# Side-chain replacements in a nanobody designed against cystatin-B

The target is cystatin-B, a small protein inhibitor of cysteine proteases, and the binder is a 123-residue nanobody. Nothing here is measured: all structures and all effects on binding are model predictions.

Target sequence: QVKAQLEEKENCKFDVFKAMSFKSQVVAGTNYFIKVHVGDDRFIHLRVFRSLPHENKPLSLAAYQANKAEHDELTYF

Starting nanobody: QVQLVESGGGLAKPGGSLRLSCVATGTLVSFNTAGWYRQAPGKDRELVAEIAKEGSTYYADSVKGRFTISRDDAKNAVYLQMSDLKSEDTAVYYCNIAELILDDYDIYDNDYWGQGTRVTVSS

Modelled complex:
């Protein structure tokens, strides 16, 4: 659900897409900040928005930071 | 499999206090975000408060300063302390607990709702 949204933004396919860790923040809905391993030593940090549950909307890729390294810390971006 | 059991509702006078509890039964994989919602007769369900796993909170403007959300991860429980109750707070209150699922191939979510507990505020 989130993978395809990133693939569209990056105009590529990811053969490896493994979320490693996340942080969360509530903002009338929830922002998830997720570290994803995309193969080799490449990582991408995602901001994924979950709307309020009664709105019954899918997760939305709101922002991302490409070209991250394994030890780059997640931030609230 | 996971069921949420709300309790603590009832009748209160204006200015009074109630404490709502929501406890998950069964096994949650990852207890991420929880919240309290309410629905007054003839109205849509609305957000009251949310709490993230890391403890950040969000409150609807109508309850800010009067209600406090909290969580006890050891008990898989979420609480709503309601103070300075007003007649406008009369509603059925629902608990929601969300899981963020980190699959080896994608990211998605799931959530659970309680059955609701009624709060009535009248003089």
């Amino acid at each position: 659900q989130v993978k395809a949204q990133l693939e569209e933004k990056e105009n590529c396919k990811f053969d490896v897409f493994k979320a490693m860790s996340f942080k969360s923040q509530v903002v009338a809905g929830t922002n998830y900040f997720i570290k994803v391993h995309v193969g080799d030593d490449r990582f991408i940090h995602l901001r994924v928005f979950r709307s309020l549950p009664h709105e019954n909307k899918p997760l939305s890729l709101a922002a991302y930071q490409a070209n991250k390294a394994e030890h780059d810390e997640l931030t609230y971006f | 499999q996971v069921q949420l059991v709300e309790s603590g509702g009832g009748l209160a006078k204006p200015g009074g206090s109630l404490r709502l509890s929501c406890v998950a039964t069964g096994t949650l994989v990852s207890f991420n975000t929880a919240g309290w919602y309410r629905q007054a007769p003839g109205k849509d369900r609305e957000l009251v408060a949310e709490i993230a796993k890391e403890g950040s909170t969000y409150y609807a403007d109508s309850v800010k300063g009067r209600f406090t959300i909290s969580r006890d991860d050891a008990k898989n429980a979420v609480y709503l302390q309601m103070s300075d109750l007003k007649s406008e707070d009369t509603a059925v209150y629902y608990c929601n607990i969300a899981e963020l699922i980190l699959d080896d191939y994608d990211i998605y979510d799931n959530d659970y709702w309680g059955q609701g507990t009624r709060v009535t505020v009248s003089s």

Residues are numbered sequentially along each chain, not by an antibody scheme. The site centers on a target sheet bearing Ala19, Phe22, Ser24, Val26, Tyr32, Ile34 and Arg50. Around it lie the target's Val27–Gly29 loop and helical segments containing Lys3, Pro53 and His54. The nanobody covers this surface with its three CDR loops and part of its framework. All replacements are in the nanobody, and each mutant is built on, and compared with, the best design so far.

## E54D + D103I + D106S

This mutant is predicted to bind less well than the starting design. Originally, Glu54 in CDR2 hydrogen-bonds to target Ser24, and Asp106 in CDR3 to the backbone of target Gln1–Lys3, while Asp103 only grazes target Phe17. The shorter side chains at 54 and 106 may not reach these partners, but no reliable complex emerges to test this.

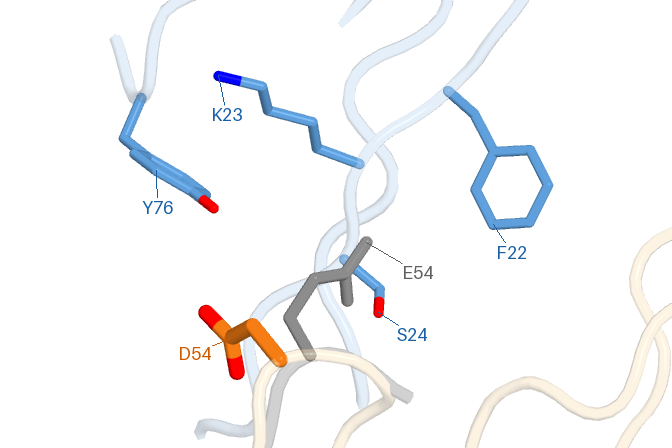
E54D is shown near target Lys23 and Ser24, with the old side chain gray, the new one orange and target residues blue. Dashes in these pictures mark polar contacts in a single prediction; only those that persist from model to model count as bonds in the text.

## I51F + S56I + D106E

This combination is also expected to bind more weakly. Ile51 and Ser56 in CDR2 lie at the fringe of the interface, near target Val26. Glutamate keeps the charge of Asp106 but adds length, which could misalign its hydrogen bonds. The mutant's placement is too uncertain to assign a cause.

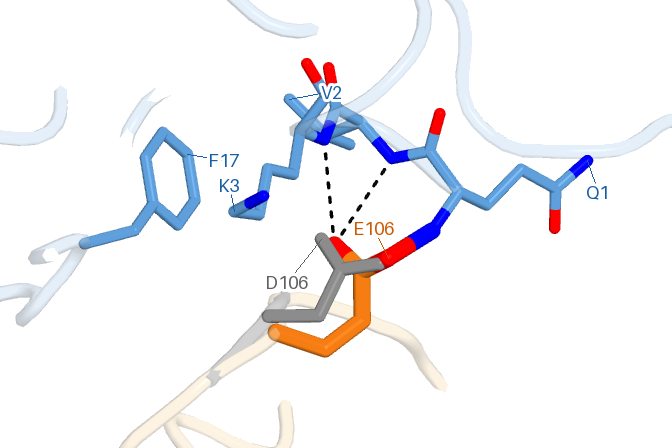
D106E is shown with target Gln1, Val2 and Lys3.

## Y58H

Predicted recognition of the target is intact with Y58H. Tyr58 in CDR2 rests on target Val26, Val27 and Ala28, and the smaller histidine ring keeps Val26 and Ala28. Framework Leu47 also loses its contact with target Ala28. These losses appear to cost little, but with no gain the starting design is retained.

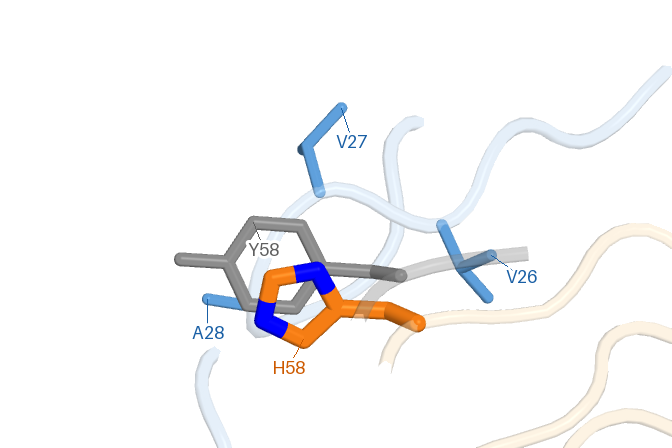
Y58H is shown with target Val26, Val27 and Ala28.

## N32G + L100K + I107M

These replacements reduce predicted binding. Asn32 in CDR1 and Leu100 in CDR3 originally lie against target Phe22 and Tyr32, and Ile107 against target Val2, Phe17, Ala19 and Ile34. The model cannot dock the mutant convincingly. Removing one side chain and placing a charge on this largely nonpolar patch are both plausible liabilities.

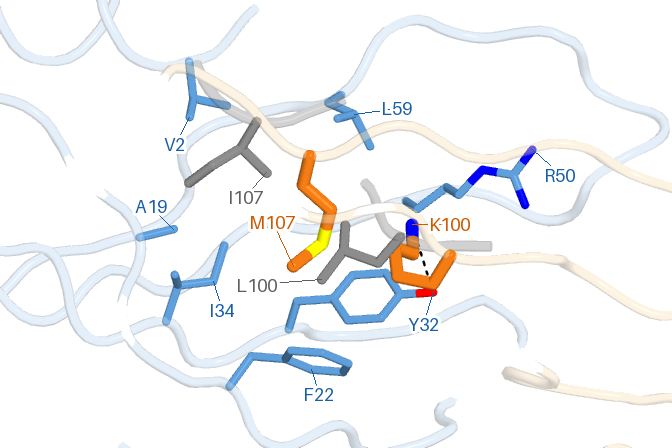
I107M and L100K are shown with target Ala19, Phe22, Tyr32 and Ile34.

## F31T + A52F + E54G

Weaker binding is expected from this mutant, which has no dependable modelled orientation. Phe31 makes no lasting target contact, whereas Ala52 and Glu54 both meet target Ser24. Phenylalanine may crowd that strand, and glycine cannot supply the side-chain hydrogen bonds of glutamate.

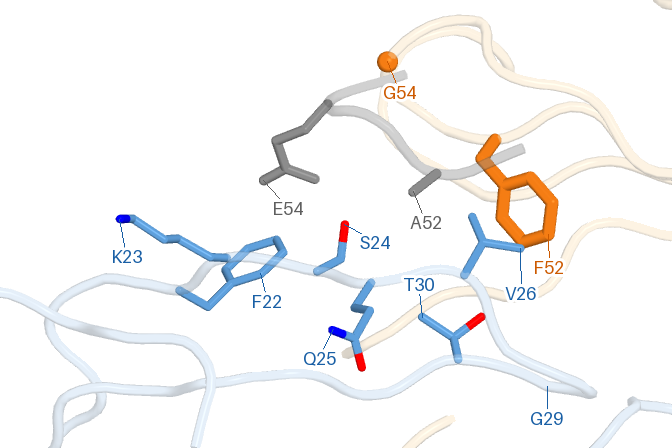
A52F and E54G are shown with target Lys23, Ser24 and Val26.

## T33R + D104E + Y108L

Computed recognition is poorer here, and the new contacts are unresolved. Thr33 in CDR1 originally hydrogen-bonds to target Thr30 and Tyr32, while Asp104 and Tyr108 are peripheral. A long, positive arginine may fit badly so near target Arg50, although its effect is not isolated.

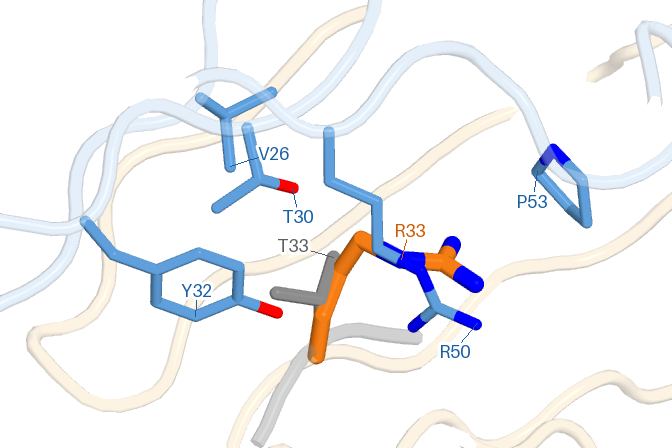
T33R is shown with target Thr30, Tyr32 and Arg50.

## E54T + D104E + D106W

This set lowers predicted binding and yields no trustworthy complex. Asp104 only brushes target Phe17 and Lys18, but the other two replacements remove carboxylates that hydrogen-bond to the target. Threonine is much shorter than Glu54, and tryptophan cannot accept hydrogen bonds as Asp106 does.

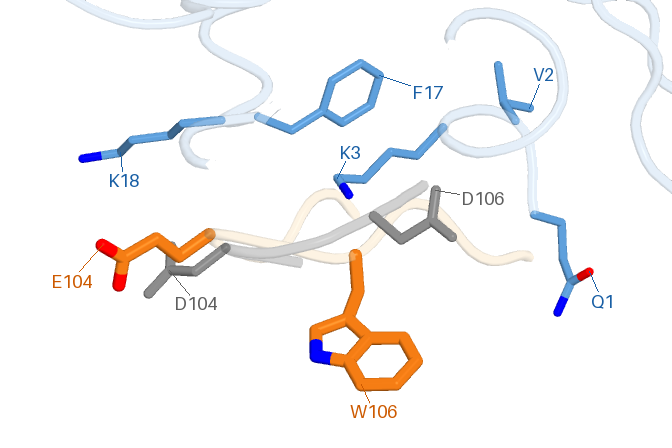
D106W and D104E are shown with target Lys3, Phe17 and Lys18.

## S30R + T33D + A52F

This mutant is expected to bind more weakly than the starting design. Ser30 hardly reaches target Phe22. Aspartate puts a charge where Thr33 bonds to target Thr30 and Tyr32, and phenylalanine again adds bulk beside target Ser24. Either could interfere, but the modelled arrangement is too doubtful to tell.

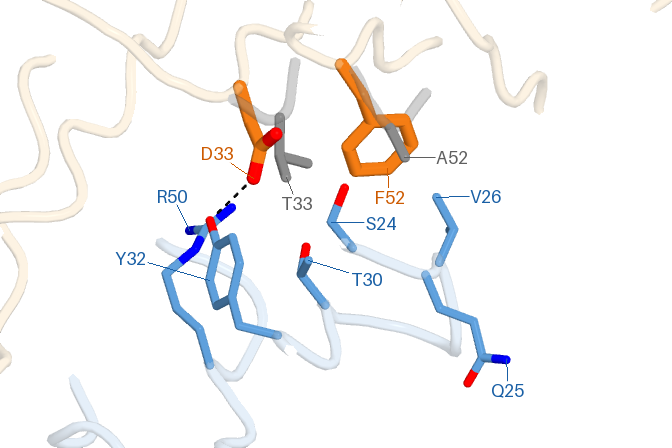
T33D and A52F are shown with target Ser24, Thr30 and Tyr32.

## A98G

A98G leaves predicted binding essentially unchanged. Alanine and glycine at this CDR3 position both make only marginal contact with target Arg50, so the methyl group seems dispensable. Thr33 gains packing on target Thr30, while Ala52 and Glu54 lose packing on target Ser24 and Lys23, respectively. The replacement is not carried forward.

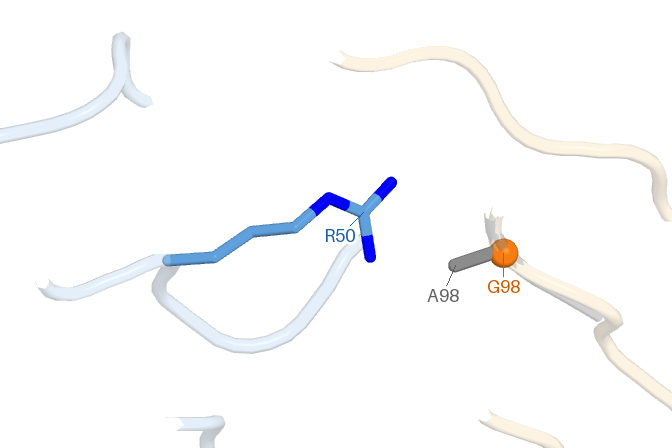
A98G is shown with target Arg50.

## I51W + Y58H + D109V

This mutant is predicted to bind far more strongly and becomes the best design so far. Val109 in CDR3 keeps the aspartate's contacts with target Arg50 and Leu59 and adds target Tyr32. Nearby, Asp111 now packs against target Arg50, while Asn32 loses target Tyr32. Trp51, like the isoleucine before it, only skims target Val26, and His58 again covers target Val26 and Ala28.

Valine plausibly suits a spot bordered by an aromatic ring, a leucine and the aliphatic stem of an arginine, where a carboxylate would be costly to bury. Y58H is neutral alone, but the contributions of I51W and D109V cannot be separated. All three are carried forward.

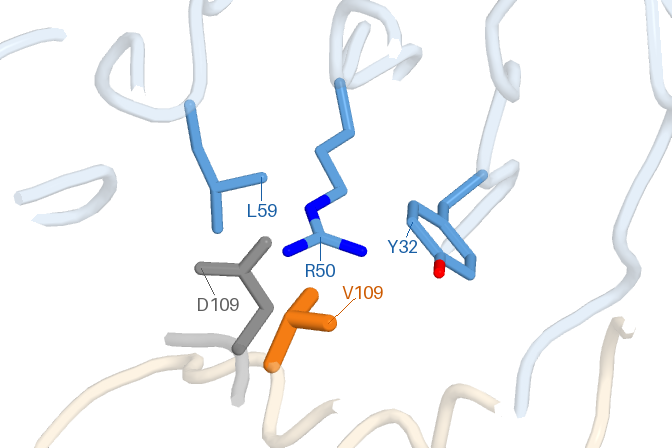
D109V is shown with target Tyr32, Arg50 and Leu59.

## E50D + L100V + Y108L

Modelled recognition is much poorer with these replacements. Glu50 in CDR2 hydrogen-bonds to the backbone of target Ala28 and Gly29, whereas the shorter aspartate loses both bonds and packs only on target Val26. Leu47 and His58 lose target Ala28 as well.

Val100 keeps target Phe22 and Tyr32 but misses Ile34, which leucine reaches in the best design so far. Position 108 loses a faint contact with target Gln1. Despite minor gains elsewhere, the pattern suggests that side-chain length matters at 50, 100 or both.

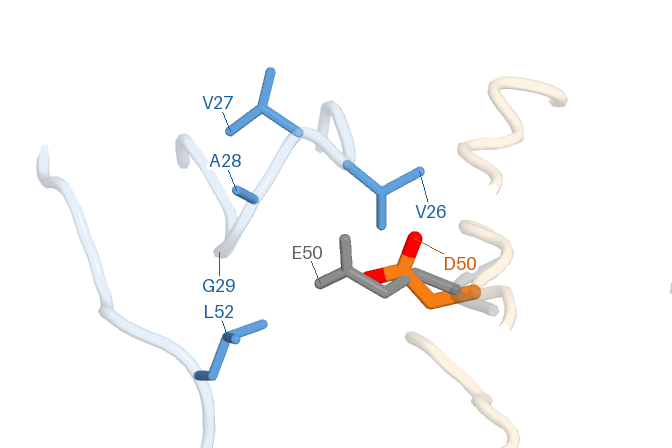
E50D is shown with target Val26, Ala28 and Gly29.

## T33H

T33H alone sharply reduces predicted binding. In the best design so far, Thr33 only lightly touches target Ser24, Val26, Thr30 and Tyr32, and histidine is similarly marginal against target Thr30, Tyr32 and Arg50. Glu54 gains a hydrogen bond to target Ser24, but Leu47, Ala52 and Leu100 lose target Ala28, Ser24 and Ile34, respectively.

These scattered losses suggest that the ring disturbs how the nanobody sits. A preference for a small, neutral residue would also fit the mutants containing arginine or aspartate here.

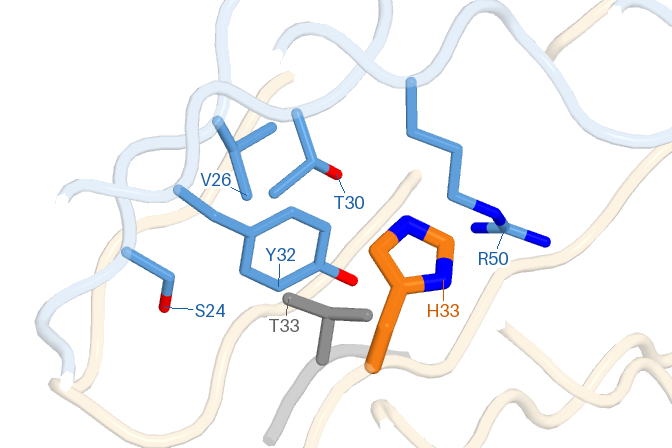
T33H is shown with target Thr30, Tyr32 and Arg50.

## T57L + A98W + D111W

Much weaker binding is expected from this mutant, for which no credible complex is found. Thr57 is only loosely in touch with target Val26. Asp111 forms a salt bridge with target Arg50, which tryptophan cannot replace, and a second tryptophan at 98 may crowd the same arginine.

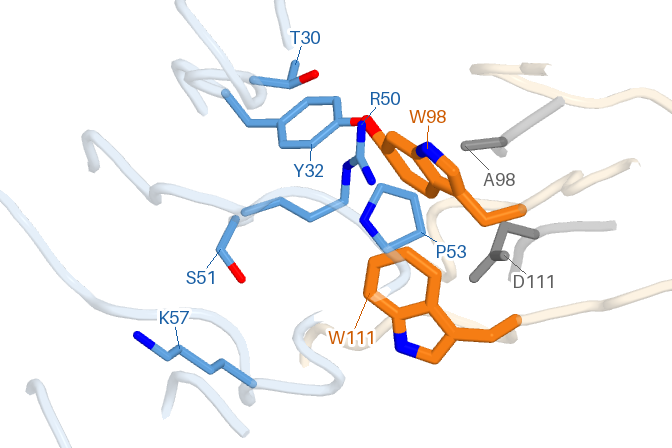
D111W and A98W are shown with target Tyr32, Arg50 and Pro53.

## Y105D

Predicted recognition is better with Y105D, which is carried forward. Tyr105 in CDR3 merely brushes target Lys3 and Phe17, whereas aspartate packs against Lys3 and forms a salt bridge with it. Leu102 also gains target Ser21. Asp106 gives up its contacts with target Gln1–Lys3, so the new charge pair and accompanying adjustments apparently outweigh those backbone hydrogen bonds.

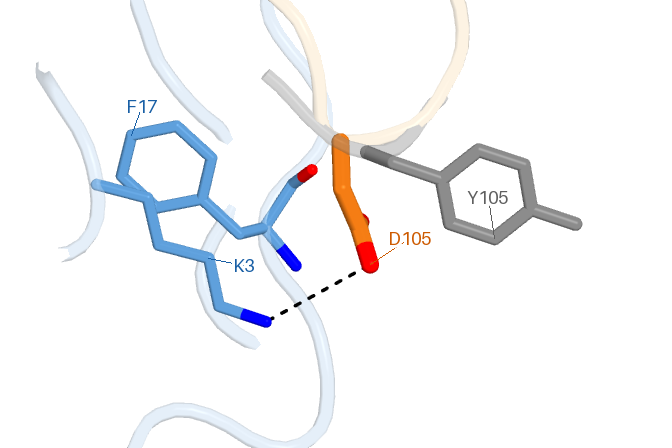
Y105D is shown with target Lys3 and Phe17.

## A52P + H58Y + D105Y

This combination greatly reduces predicted binding and leaves the nanobody without a well-defined position. Restoring Tyr105 removes the salt bridge to target Lys3, while tyrosine and histidine at 58 perform alike in the earlier comparison. Proline may also distort CDR2 where Ala52 lies against target Ser24 and Val26.

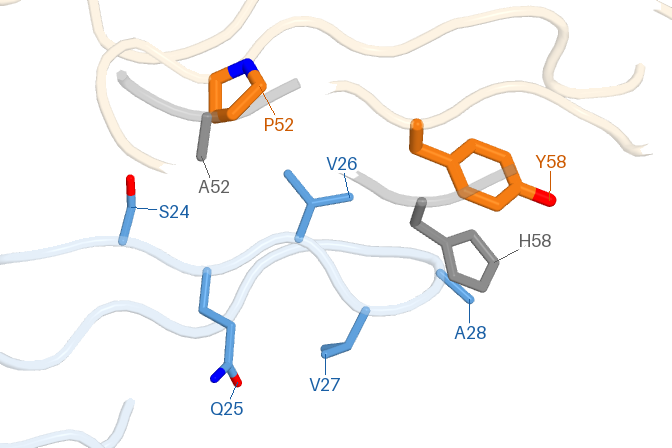
A52P and H58Y are shown with target Ser24, Val26 and Ala28.

## L100W + L102T + D111W

Binding is expected to be far weaker, and the mutant's contacts cannot be read reliably. Tryptophan may overfill the space Leu100 occupies among target Phe22, Tyr32 and Ile34. Threonine offers less nonpolar surface than Leu102 to target Ala19, Ser21 and Phe22, and D111W again removes the charge partner of target Arg50.

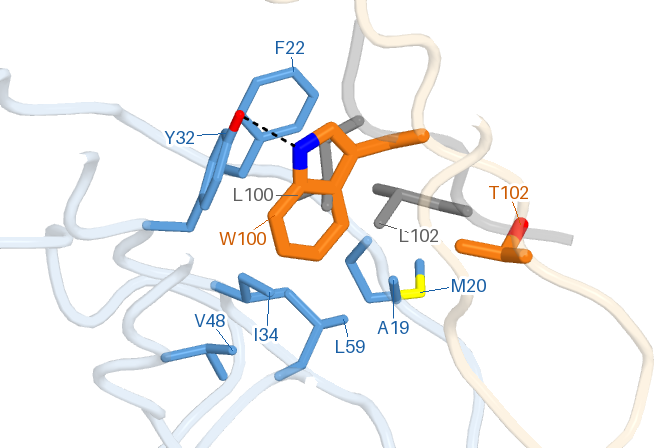
L100W and L102T are shown with target Ala19, Phe22, Tyr32 and Ile34.

## E54D + A98S + L100F

Computed recognition is much poorer, with no consistent docking. Aspartate may fall short of the backbone of target Ser24, to which Glu54 bonds, and Ala98 has little contact to lose. Phenylalanine may fit the target Phe22–Tyr32–Ile34 patch less well than leucine. Every alternative at 100 occurs in a mutant predicted to be weaker, though always alongside other replacements.

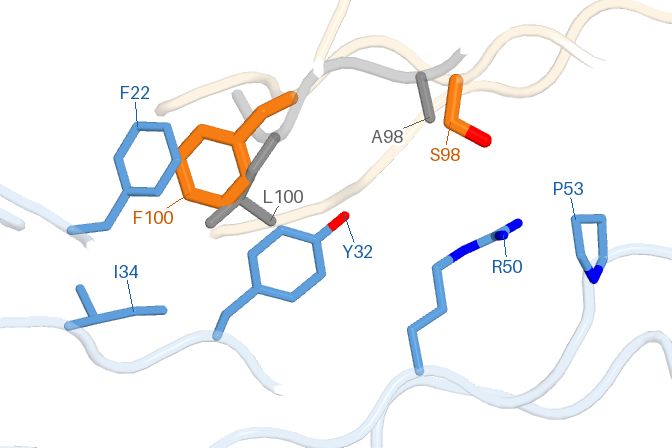
L100F and A98S are shown with target Phe22, Tyr32, Ile34 and Arg50.

## N32W + H58W + V109I

These replacements cause a large fall in predicted binding. All three enlarge a packed side chain: Asn32 on target Phe22, His58 on target Val26 and Ala28, and Val109 on target Tyr32, Arg50 and Leu59. Crowding is plausible, but the complex is too uncertain to locate a clash.

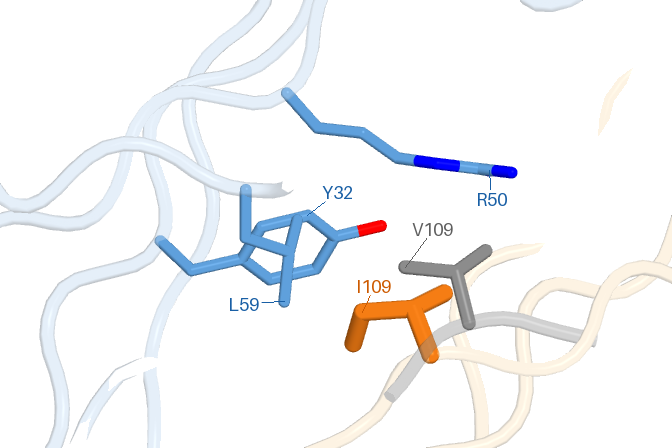
V109I is shown with target Tyr32, Arg50 and Leu59.

## L102F + D106S + N110D

This mutant is expected to bind more strongly, and all three replacements are kept. Phe102 in CDR3 retains the leucine's contacts with target Ala19, Ser21 and Phe22 and adds Met20 and Ile34. Positions 106 and 110 have no persistent target contact before or after, so D106S, unlike in the first mutant, breaks no hydrogen bonds to the target. Broader coverage of the sheet by the ring is the likeliest explanation, although L102F is not tested alone.

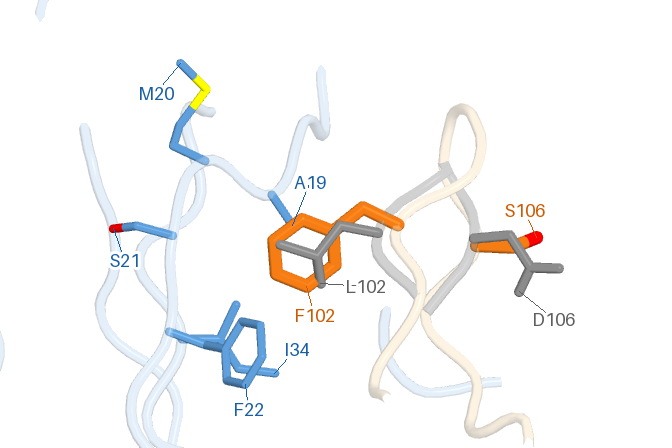
L102F and D106S are shown with target Ala19, Met20, Ser21, Phe22 and Ile34.

## The resulting design

The best design overall carries I51W + Y58H + L102F + Y105D + D106S + D109V + N110D. It is predicted to bind far better than the starting nanobody, and its interface is modelled with confidence.

Final sequence: QVQLVESGGGLAKPGGSLRLSCVATGTLVSFNTAGWYRQAPGKDRELVAEWAKEGSTHYADSVKGRFTISRDDAKNAVYLQMSDLKSEDTAVYYCNIAELIFDDDSIYVDDYWGQGTRVTVSS

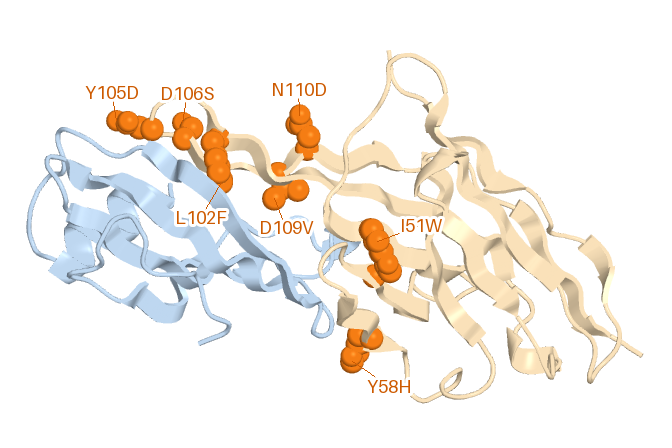
The final complex is shown with the target pale blue, the nanobody pale orange and side chains that differ from the start as orange spheres.

## What the target wants from a binder

The predictions favor a nonpolar CDR3 surface against the target's sheet. Leu100 and Phe102 cover target Phe22 and Ile34, Ile107 meets target Phe17, Ala19 and Ile34, and Val109 fits among target Tyr32, Arg50 and Leu59. Acidic residues are favored where they pair with a positive charge, as Asp105 does with target Lys3 and Asp111 with target Arg50.

In CDR2, the predictions favor glutamates at 50 and 54, long enough to reach the backbone of target Ala28–Gly29 and Ser24. Position 58 accepts histidine or tyrosine over target Val26 and Ala28. Framework Tyr37 and Trp113 pack on target Pro53 and His54, and Leu47 on target Ala28 and Leu52, although these positions are not varied.

The clearest replacement to avoid is histidine at 33, where a small threonine is preferred. The predictions also argue against bulk or proline at 52, shortening either CDR2 glutamate, resizing Leu100 and removing either salt bridge. Most of these cautions rest on combined replacements and are correspondingly less certain.